Client: Which surface does this 79-residue minibinder cover? The target is sarcosine oxidase subunit gamma from Sphingomonadales, possibly just one domain of it.

Target: MPDAPDMPGWCRFDTGLAVAKIHITGGADVPGRLAAALGIDTPAPNRFTGNDDIALAAIAPGEWLLTGSGESVTEAMRRAEGIEDATVLAIDLTHGRTALRLEGPEGRDWLAAFTPLDLRPERLPTGAAVRTRLADIGVFIARTGEAPAFLLIVDQSYASHLRHLLS

Starting binder: GAEVIDTFELVLPDGSTFRVVVRRDDEYTWVIVYDLDDNGAVVYIDFAPADEPVVNWYLEDHDGESYELRYEDGELTVQ

Predicted starting complex, target first:
């Protein structure tokens, strides 16, 4: 039974999602070593990989976004910080970020209305992970499903603005 | 608003052509990449704090090969 019309049925905030940023400088084969430390496949540039517990997105050279449950993200950060012969900075962003999940063609059409980024499947396939612009806000976007489905992550300071865009 | 501070035309090894436009406002440096071979489709947008000296990102050519792009001090480089 719907209670209120102010949230579309094709979207929900994911309030349980933990988010961390991993930045690594120096070292050899850092993407492979990071993925191995976390027990997942290496994400290609602007792609994400994961397992049942976490997802890791290669968002820029030397920079990854890590998502999952709070316990799993905390453990993954500790493993990443154990990488030798490189400088690793792992930063928990969970309380500074807001996560939104979009489902289906309605979610894609809403997203397309606010970003100039080309969302065609050949440009943004399932498994793609990028930073981009949503209206005048910087946003992380991952395409998570073929139906389609997306995960959006924004700075918490823009949470009210995001809610207004959904109204 | 954000002012255009640089524009580059880029040709990747497979012959793919792009326009890279760099804009800056009080908060951010924005990088917008247009695919000149596909009616100027916007294929990449990213941002960094306005006082950050370097913006770097990945760009995929039409064959699916990824390159590292770097903007620093008015110069665009490719690896």
């Amino acid at each position: 039974m719907p209670d209120a019309p102010d949230m579309p049925g094709w979207c929900r905030f994911d309030t349980g999602l933990a988010v961390a940023k991993i930045h690594i400088t120096g070292g050899a084969d850092v993407p492979g070593r990071l993925a191995a430390a976390l027990g997942i496949d290496t994400p290609a540039p602007n792609r994400f990989t994961g397992n049942d517990d976490i997802a890791l997105a290669a968002i820029a050279p030397g920079e990854w976004l890590l998502t999952g449950s709070g316990e799993s993200v905390t453990e993954a950060m500790r493993r990443a910080e154990g990488i030798e012969d490189a400088t690793v900075l792992a930063i928990d962003l969970t309380h500074g970020r807001t996560a939104l999940r979009l489902e289906g063609p309605e979610g894609r059409d809403w997203l397309a209305a606010f970003t100039p980024l080309d969302l065609r499947p050949e440009r943004l396939p399932t498994g793609a992970a990028v930073r981009t612009r949503l209206a005048d806000i910087g946003v992380f976007i991952a395409r998570t499903g073929e139906a389609p489905a997306f995960l959006l992550i924004v700075d918490q300071s823009y949470a009210s603005h995001l809610r207004h865009l959904l109204s | 608003g954000a002012e255009v501070i640089d524009t580059f035309e880029l040709v990747l090894p497979d012959g793919s052509t792009f326009r890279v436009v760099v804009r800056r406002d009080d908060e951010y440096t924005w990088v917008i990449v247009y695919d000149l071979d596909d009616n100027g489709a916007v294929v990449y947008i990213d941002f960094a704090p306005a006082d950050e000296p370097v913006v770097n990102w990945y760009l995929e050519d039409h064959d699916g090969e990824s390159y590292e792009l770097r903007y620093e001090d008015g110069e665009l480089t490719v690896q």

Consultant: It covers several strands and neighboring loops, where the target presents prolines P45, P61 and P116 among arginines R47, R120, R123, R131 and R133. All structures and binding effects here are computed by a model rather than measured. Each mutant of the binder is compared with the template, meaning the best design so far.

Client: Binder W57 only grazes target P61. What does W57R do?

Consultant: It is predicted to weaken binding greatly, leaving no reliable pose. So faint a contact doesn't explain that. Perhaps a hydrophobic side chain here supports the binder's own fold.

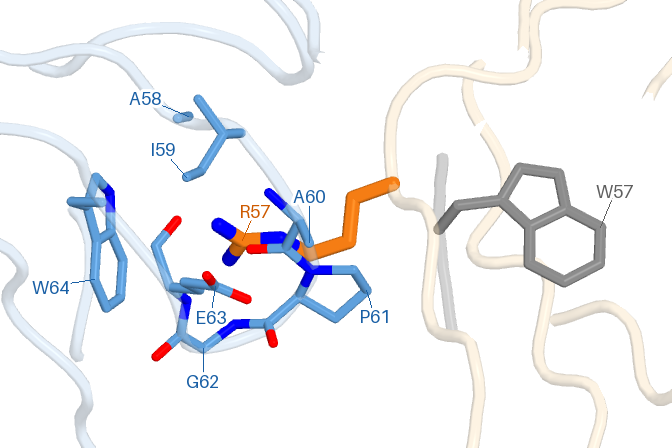
W57R overlaid on the template's pose near target A60, P61 and G62, with the old side chain gray, the new one orange and target residues blue. These views use one predicted model apiece and draw its polar contacts as dashes; some don't hold up in repeat predictions, and the text doesn't count them.

Client: And D35A+E68D? Binder D35 forms a salt bridge with target R123, and binder E68 rests against target P61.

Consultant: Computed binding goes far down, and the model cannot place the binder with confidence. Alanine cannot keep the salt bridge and aspartate has less reach than glutamate, so either mutation could contribute.

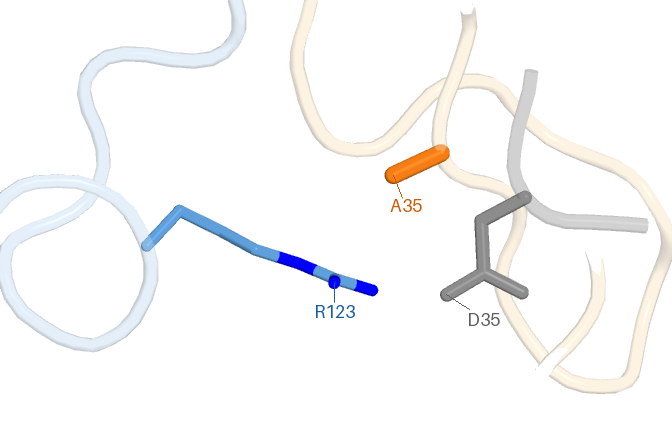
D35A overlaid on the template's pose beside target R123.

Client: What about D35W+D38Y+I45H? Both aspartates pair with target R123, D38 also with target R120, and I45 lies against target P116, T132 and R133.

Consultant: This mutant is far less likely to bind, by the model, and has no dependable pose. It removes two acids facing arginines and makes a hydrophobic contact more polar, all plausible costs.

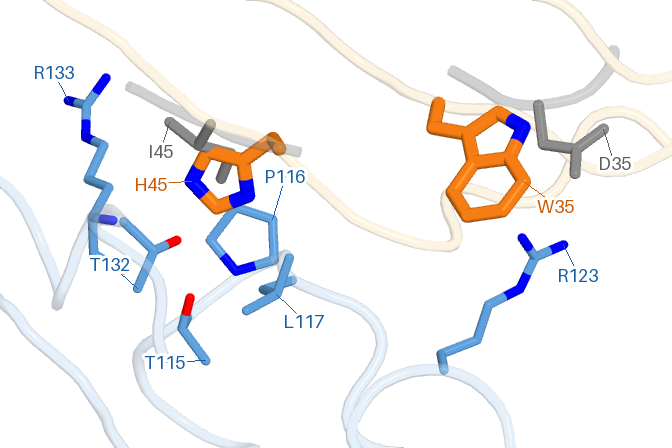
I45H and D35W overlaid on the template's pose near target P116, R123, T132 and R133.

Client: How does V43E+Y58T+E60Y fare? Binder V43 touches target R123, binder Y58 spans target P45, N46 and A58 through P61, and binder E60 pairs with target R47.

Consultant: It scores far below the template, with no convincing placement. Threonine probably cannot cover the tyrosine's broad patch, though the lost salt bridge or added acid may matter too.

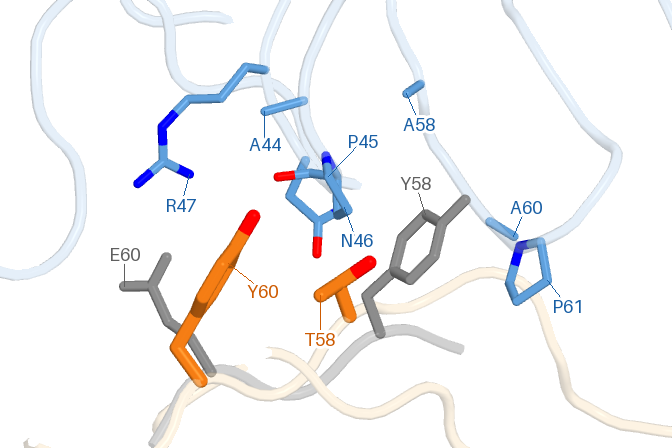
Y58T and E60Y overlaid on the template's pose near target P45, N46, R47 and P61.

Client: Take V42L+Y44T+D46P. Binder V42 touches target P116 and shares a backbone hydrogen bond with target D118. Binder Y44 brushes target N46 and L117, while binder D46 pairs with target R131.

Consultant: The combination is predicted to strengthen binding and becomes the template. L42 keeps target P116 but loses the hydrogen bond, T44 has no steady contact, and P46 only skims target R131. Binder Y28 gains target G138 and Y158, and binder W30 gains target D136, while the bridges from D35 to target R123 and D38 to target R120 disappear. Proline's rigidity and threonine's smaller size may reseat the loop, but their contributions aren't separated.

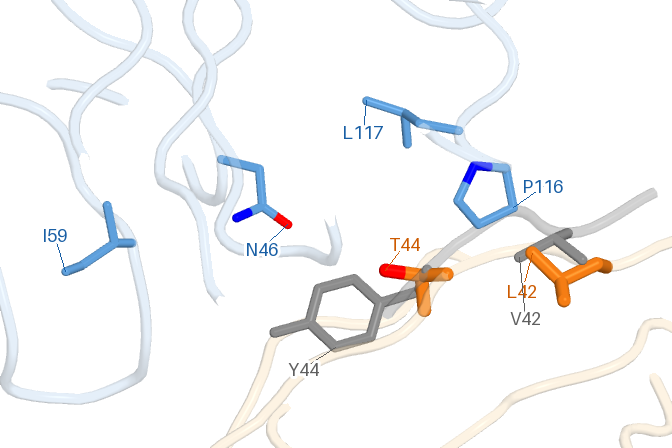
V42L and Y44T with target N46, I59, P116 and L117.

Client: With L42 against target P116, what does going back through L42V do?

Consultant: Computed binding goes up, so the template is now the start plus Y44T+D46P. V42 touches target P116 and L117 and regains its backbone bond to target D118, and binder D35 again pairs with target R123. The shorter side chain probably lets the backbones approach.

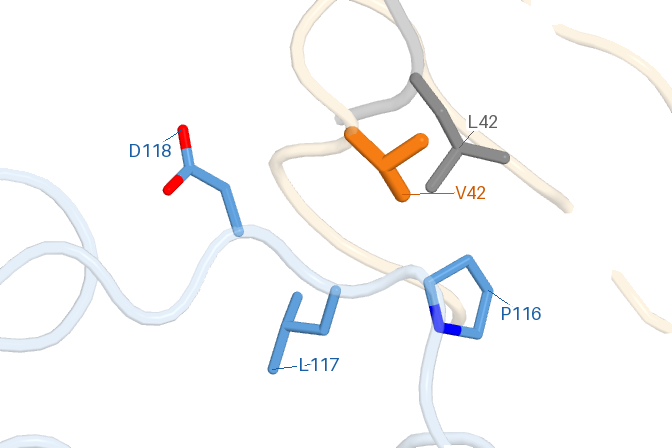
L42V with target P116, L117 and D118.

Client: What of N56T+E60R+E68D? Binder N56 and E68 touch target P61, and E60 bridges to target R47.

Consultant: It is predicted to be very harmful, and no trustworthy pose emerges. Arginine facing arginine suggests repulsion, although the other two mutations may share the blame.

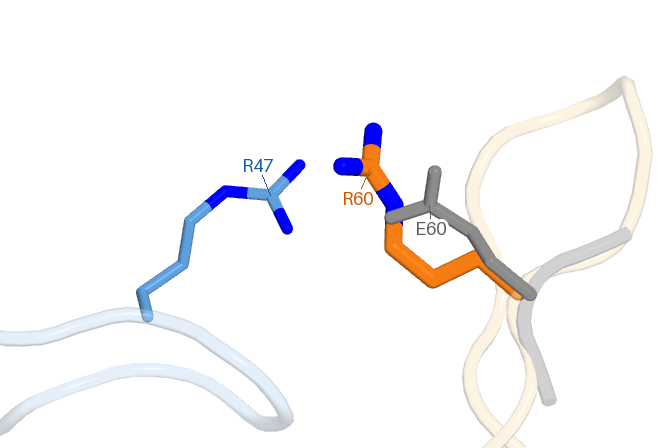
E60R overlaid on the template's pose beside target R47.

Client: And D38A+E68S? D38 pairs with target R120 and R123 but sits near the like-charged target D118, while E68 meets target P61.

Consultant: This pair is predicted to weaken binding. S68 still meets the proline, but A38 hardly reaches target R123, and binder D35, A41 and V42 each lose some packing. The aspartate's salt bridges seem to outweigh its repulsion, though S68 may also cost something.

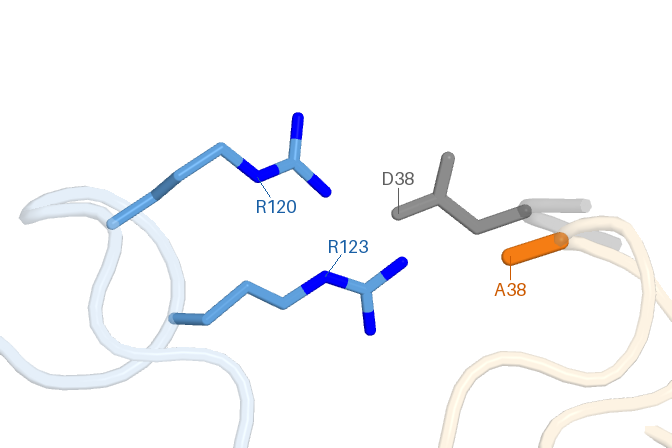
D38A with target R120 and R123.

Client: Binder W30 lies across target R133, D136, I137 and G138, whereas W57 grazes target P61. What happens with W30Q+W57Y?

Consultant: By the model, binding becomes much less likely, and the placement is uncertain. Glutamine probably cannot replace the broad indole surface, but the tyrosine's effect isn't isolated.

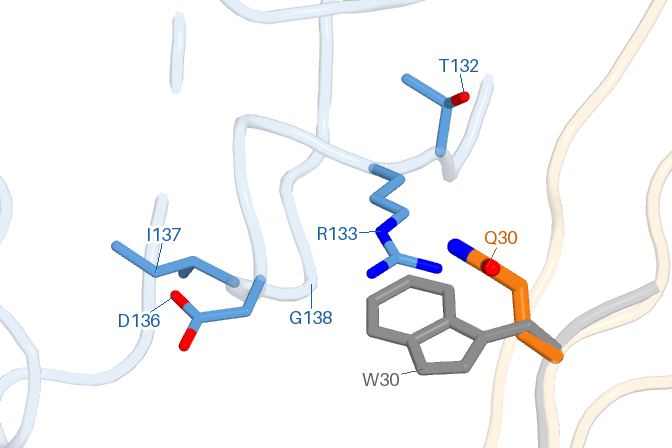
W30Q overlaid on the template's pose near target R133, D136, I137 and G138.

Client: How about Y58E+E68F? Binder Y58 covers the patch between target P45 and P61 and hydrogen-bonds to the backbone of target A60. E68 touches target P61.

Consultant: Computed binding drops steeply, with no reliable pose. Putting a charge where the ring packs is probably costly, and the bulkier F68 may add to that.

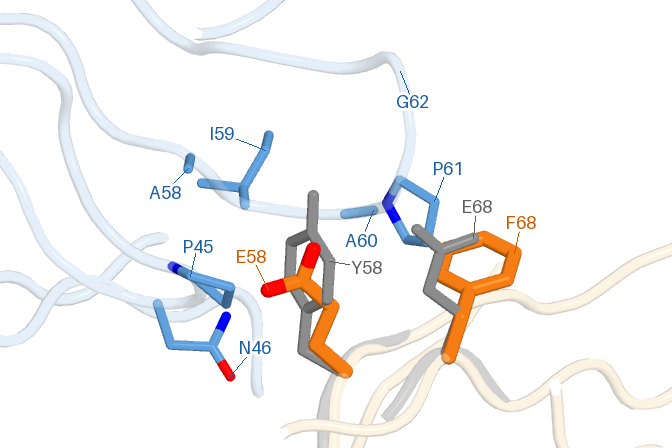
Y58E and E68F overlaid on the template's pose near target P45, N46, A60 and P61.

Client: T44 just brushes target L117. What does restoring the starting residue with T44Y do?

Consultant: The mutant scores far below the template. Y44 rests against target L117 and V130, but the binder adopts a different pose. The large ring seems incompatible with the template's seating, so more local contact need not mean a better interface.

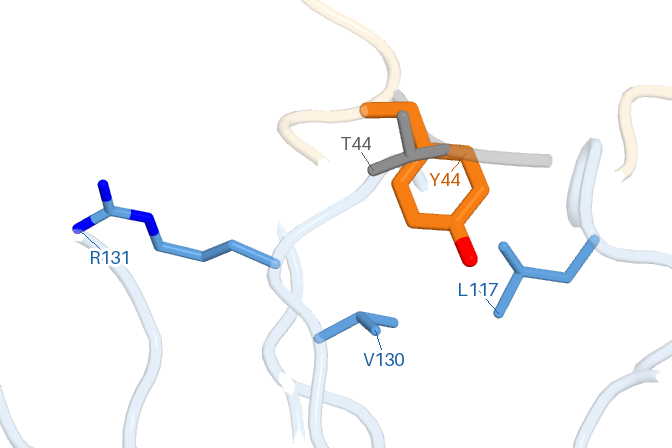
T44Y with target L117, V130 and R131.

Client: And T44G+W57V, where the old residues lightly touch target L117 and P61, respectively?

Consultant: Together they are predicted to be very harmful, leaving no credible pose. Those light contacts offer little explanation. Glycine might loosen the loop, or valine might underfill the tryptophan's space.

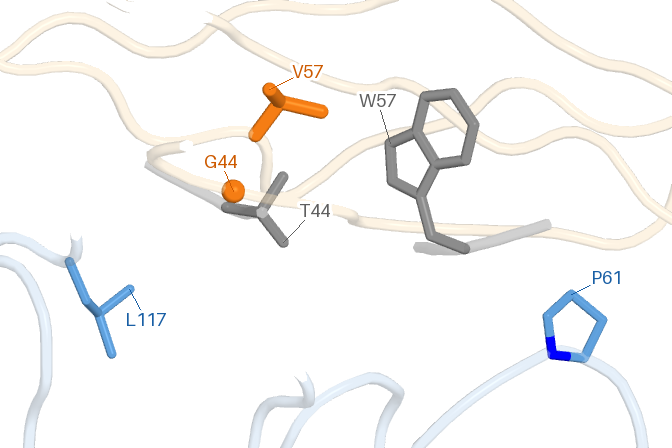
T44G and W57V overlaid on the template's pose near target L117 and P61.

Client: What about R23E+W57F? Binder R23 has no steady target contact, and W57 skims target P61.

Consultant: This mutant is more likely to bind, by the model, and becomes the template. E23 forms a salt bridge with target R133, F57 still skims the proline, and binder F47 gains target V139. Matching the arginine's charge is a plausible reason, though neither mutation appears alone.

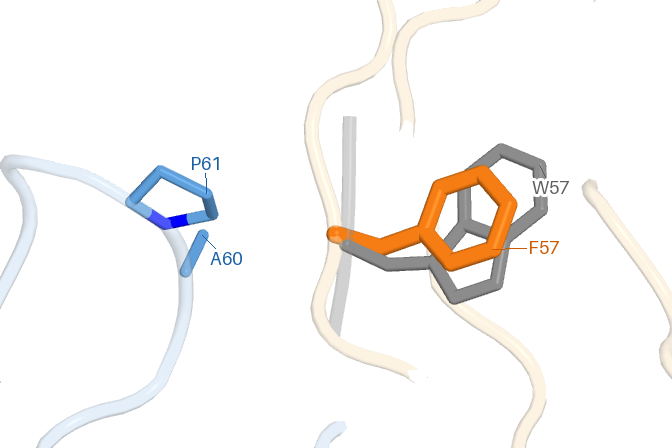
W57F with target A60 and P61.

Client: How does F57L+E68D compare? F57 grazes target P61, and E68 leans on it.

Consultant: It is predicted to be harmless, scoring about the same, so the template stays. L57 brushes target A60, P61 and R131, and D68 keeps its contact. Binder N56 trades target P61 for a backbone hydrogen bond with target R131, while F47 loses target T132. A sizeable hydrophobic residue apparently suffices at 57. Tolerance of E68D here also points toward its companion mutations in the earlier losses.

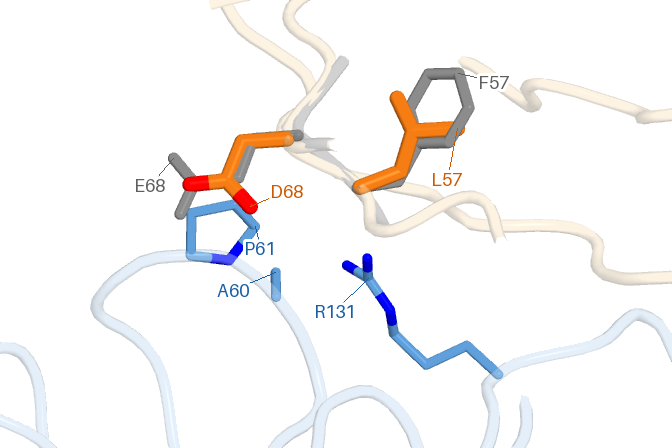
F57L and E68D with target A60, P61 and R131.

Client: Consider E27D+D35S+P46I. E27 hydrogen-bonds to target Y158, D35 pairs with target R123, and P46 skims target R131.

Consultant: Computed binding goes down sharply. D27 keeps its bond and I46 still skims the arginine, but S35 has no steady contact. Binder I45 gains a backbone bond with target T132, yet A41 and V42 lose contacts at target L117 and D118. Losing the salt bridge or proline's stiffness may unsettle that loop.

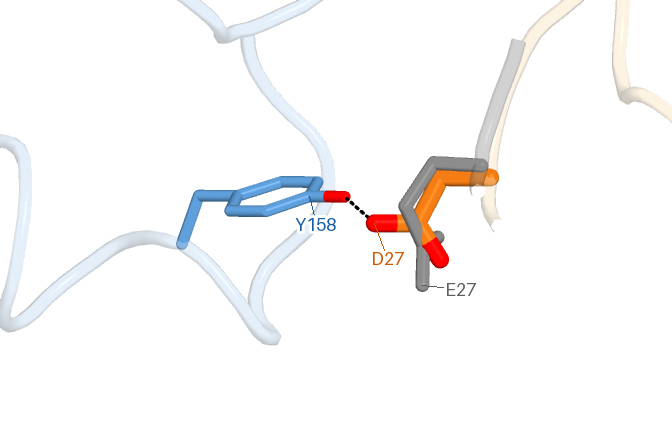
E27D with target Y158.

Client: And W30R+S66G? W30 covers target R133 and D136 through G138, and S66 touches target P45.

Consultant: The pair is predicted to weaken binding greatly. R30 only grazes target D136, and G66 has no steady contact. Binder A41, Y58 and E60 lose contacts too, including the bridge to target R47. As with glutamine, losing the indole is a likely cause, though again not isolated.

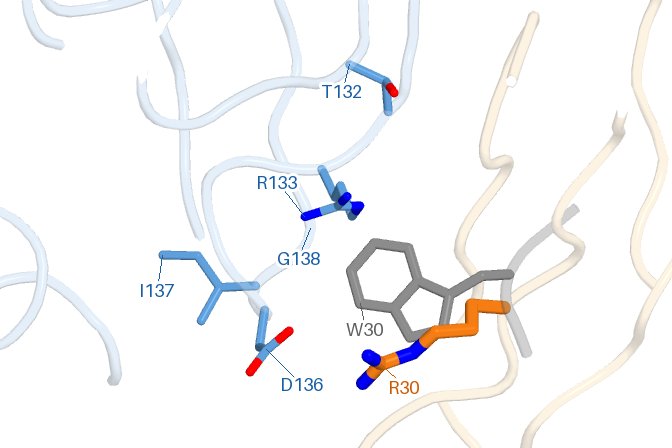
W30R with target R133, D136, I137 and G138.

Client: Which design ranks highest overall?

Consultant: The start with R23E+Y44T+D46P+W57F. It scores far above the starting binder, and its interface is predicted with confidence.

Its sequence: GAEVIDTFELVLPDGSTFRVVVERDDEYTWVIVYDLDDNGAVVTIPFAPADEPVVNFYLEDHDGESYELRYEDGELTVQ

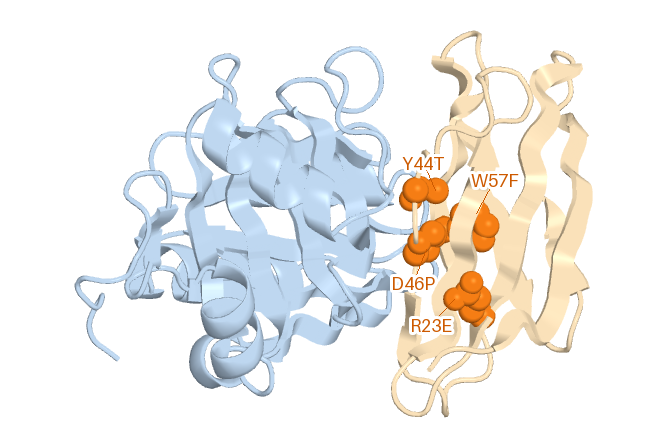
The whole final complex, with the target pale blue, the binder pale orange and the side chains of R23E+Y44T+D46P+W57F as orange spheres.

Client: So what does this target want from a binder?

Consultant: The predictions favor broad aromatic packing: binder W30 over target R133 and D136 through G138, binder F47 against target R131, T132, G138 and V139, and binder Y58 between target P45 and P61. They also favor acids facing the target's arginines, with E23 at target R133, D35 and D38 at target R123, and E60 at target R47. Much of this rests on combined mutations, so individual roles are inferred.

In the binder's loop, they favor compact V42 with its backbone bond, hydrophobic I45 against target P116, and T44 together with P46. Binder position 57 seems to suit a sizeable hydrophobic residue, and 68 can take either acid. The predictions argue against leucine at 42, tyrosine at 44, arginine at 57, stripping the rings from 30 or 58, and removing or reversing the charges that face the arginines.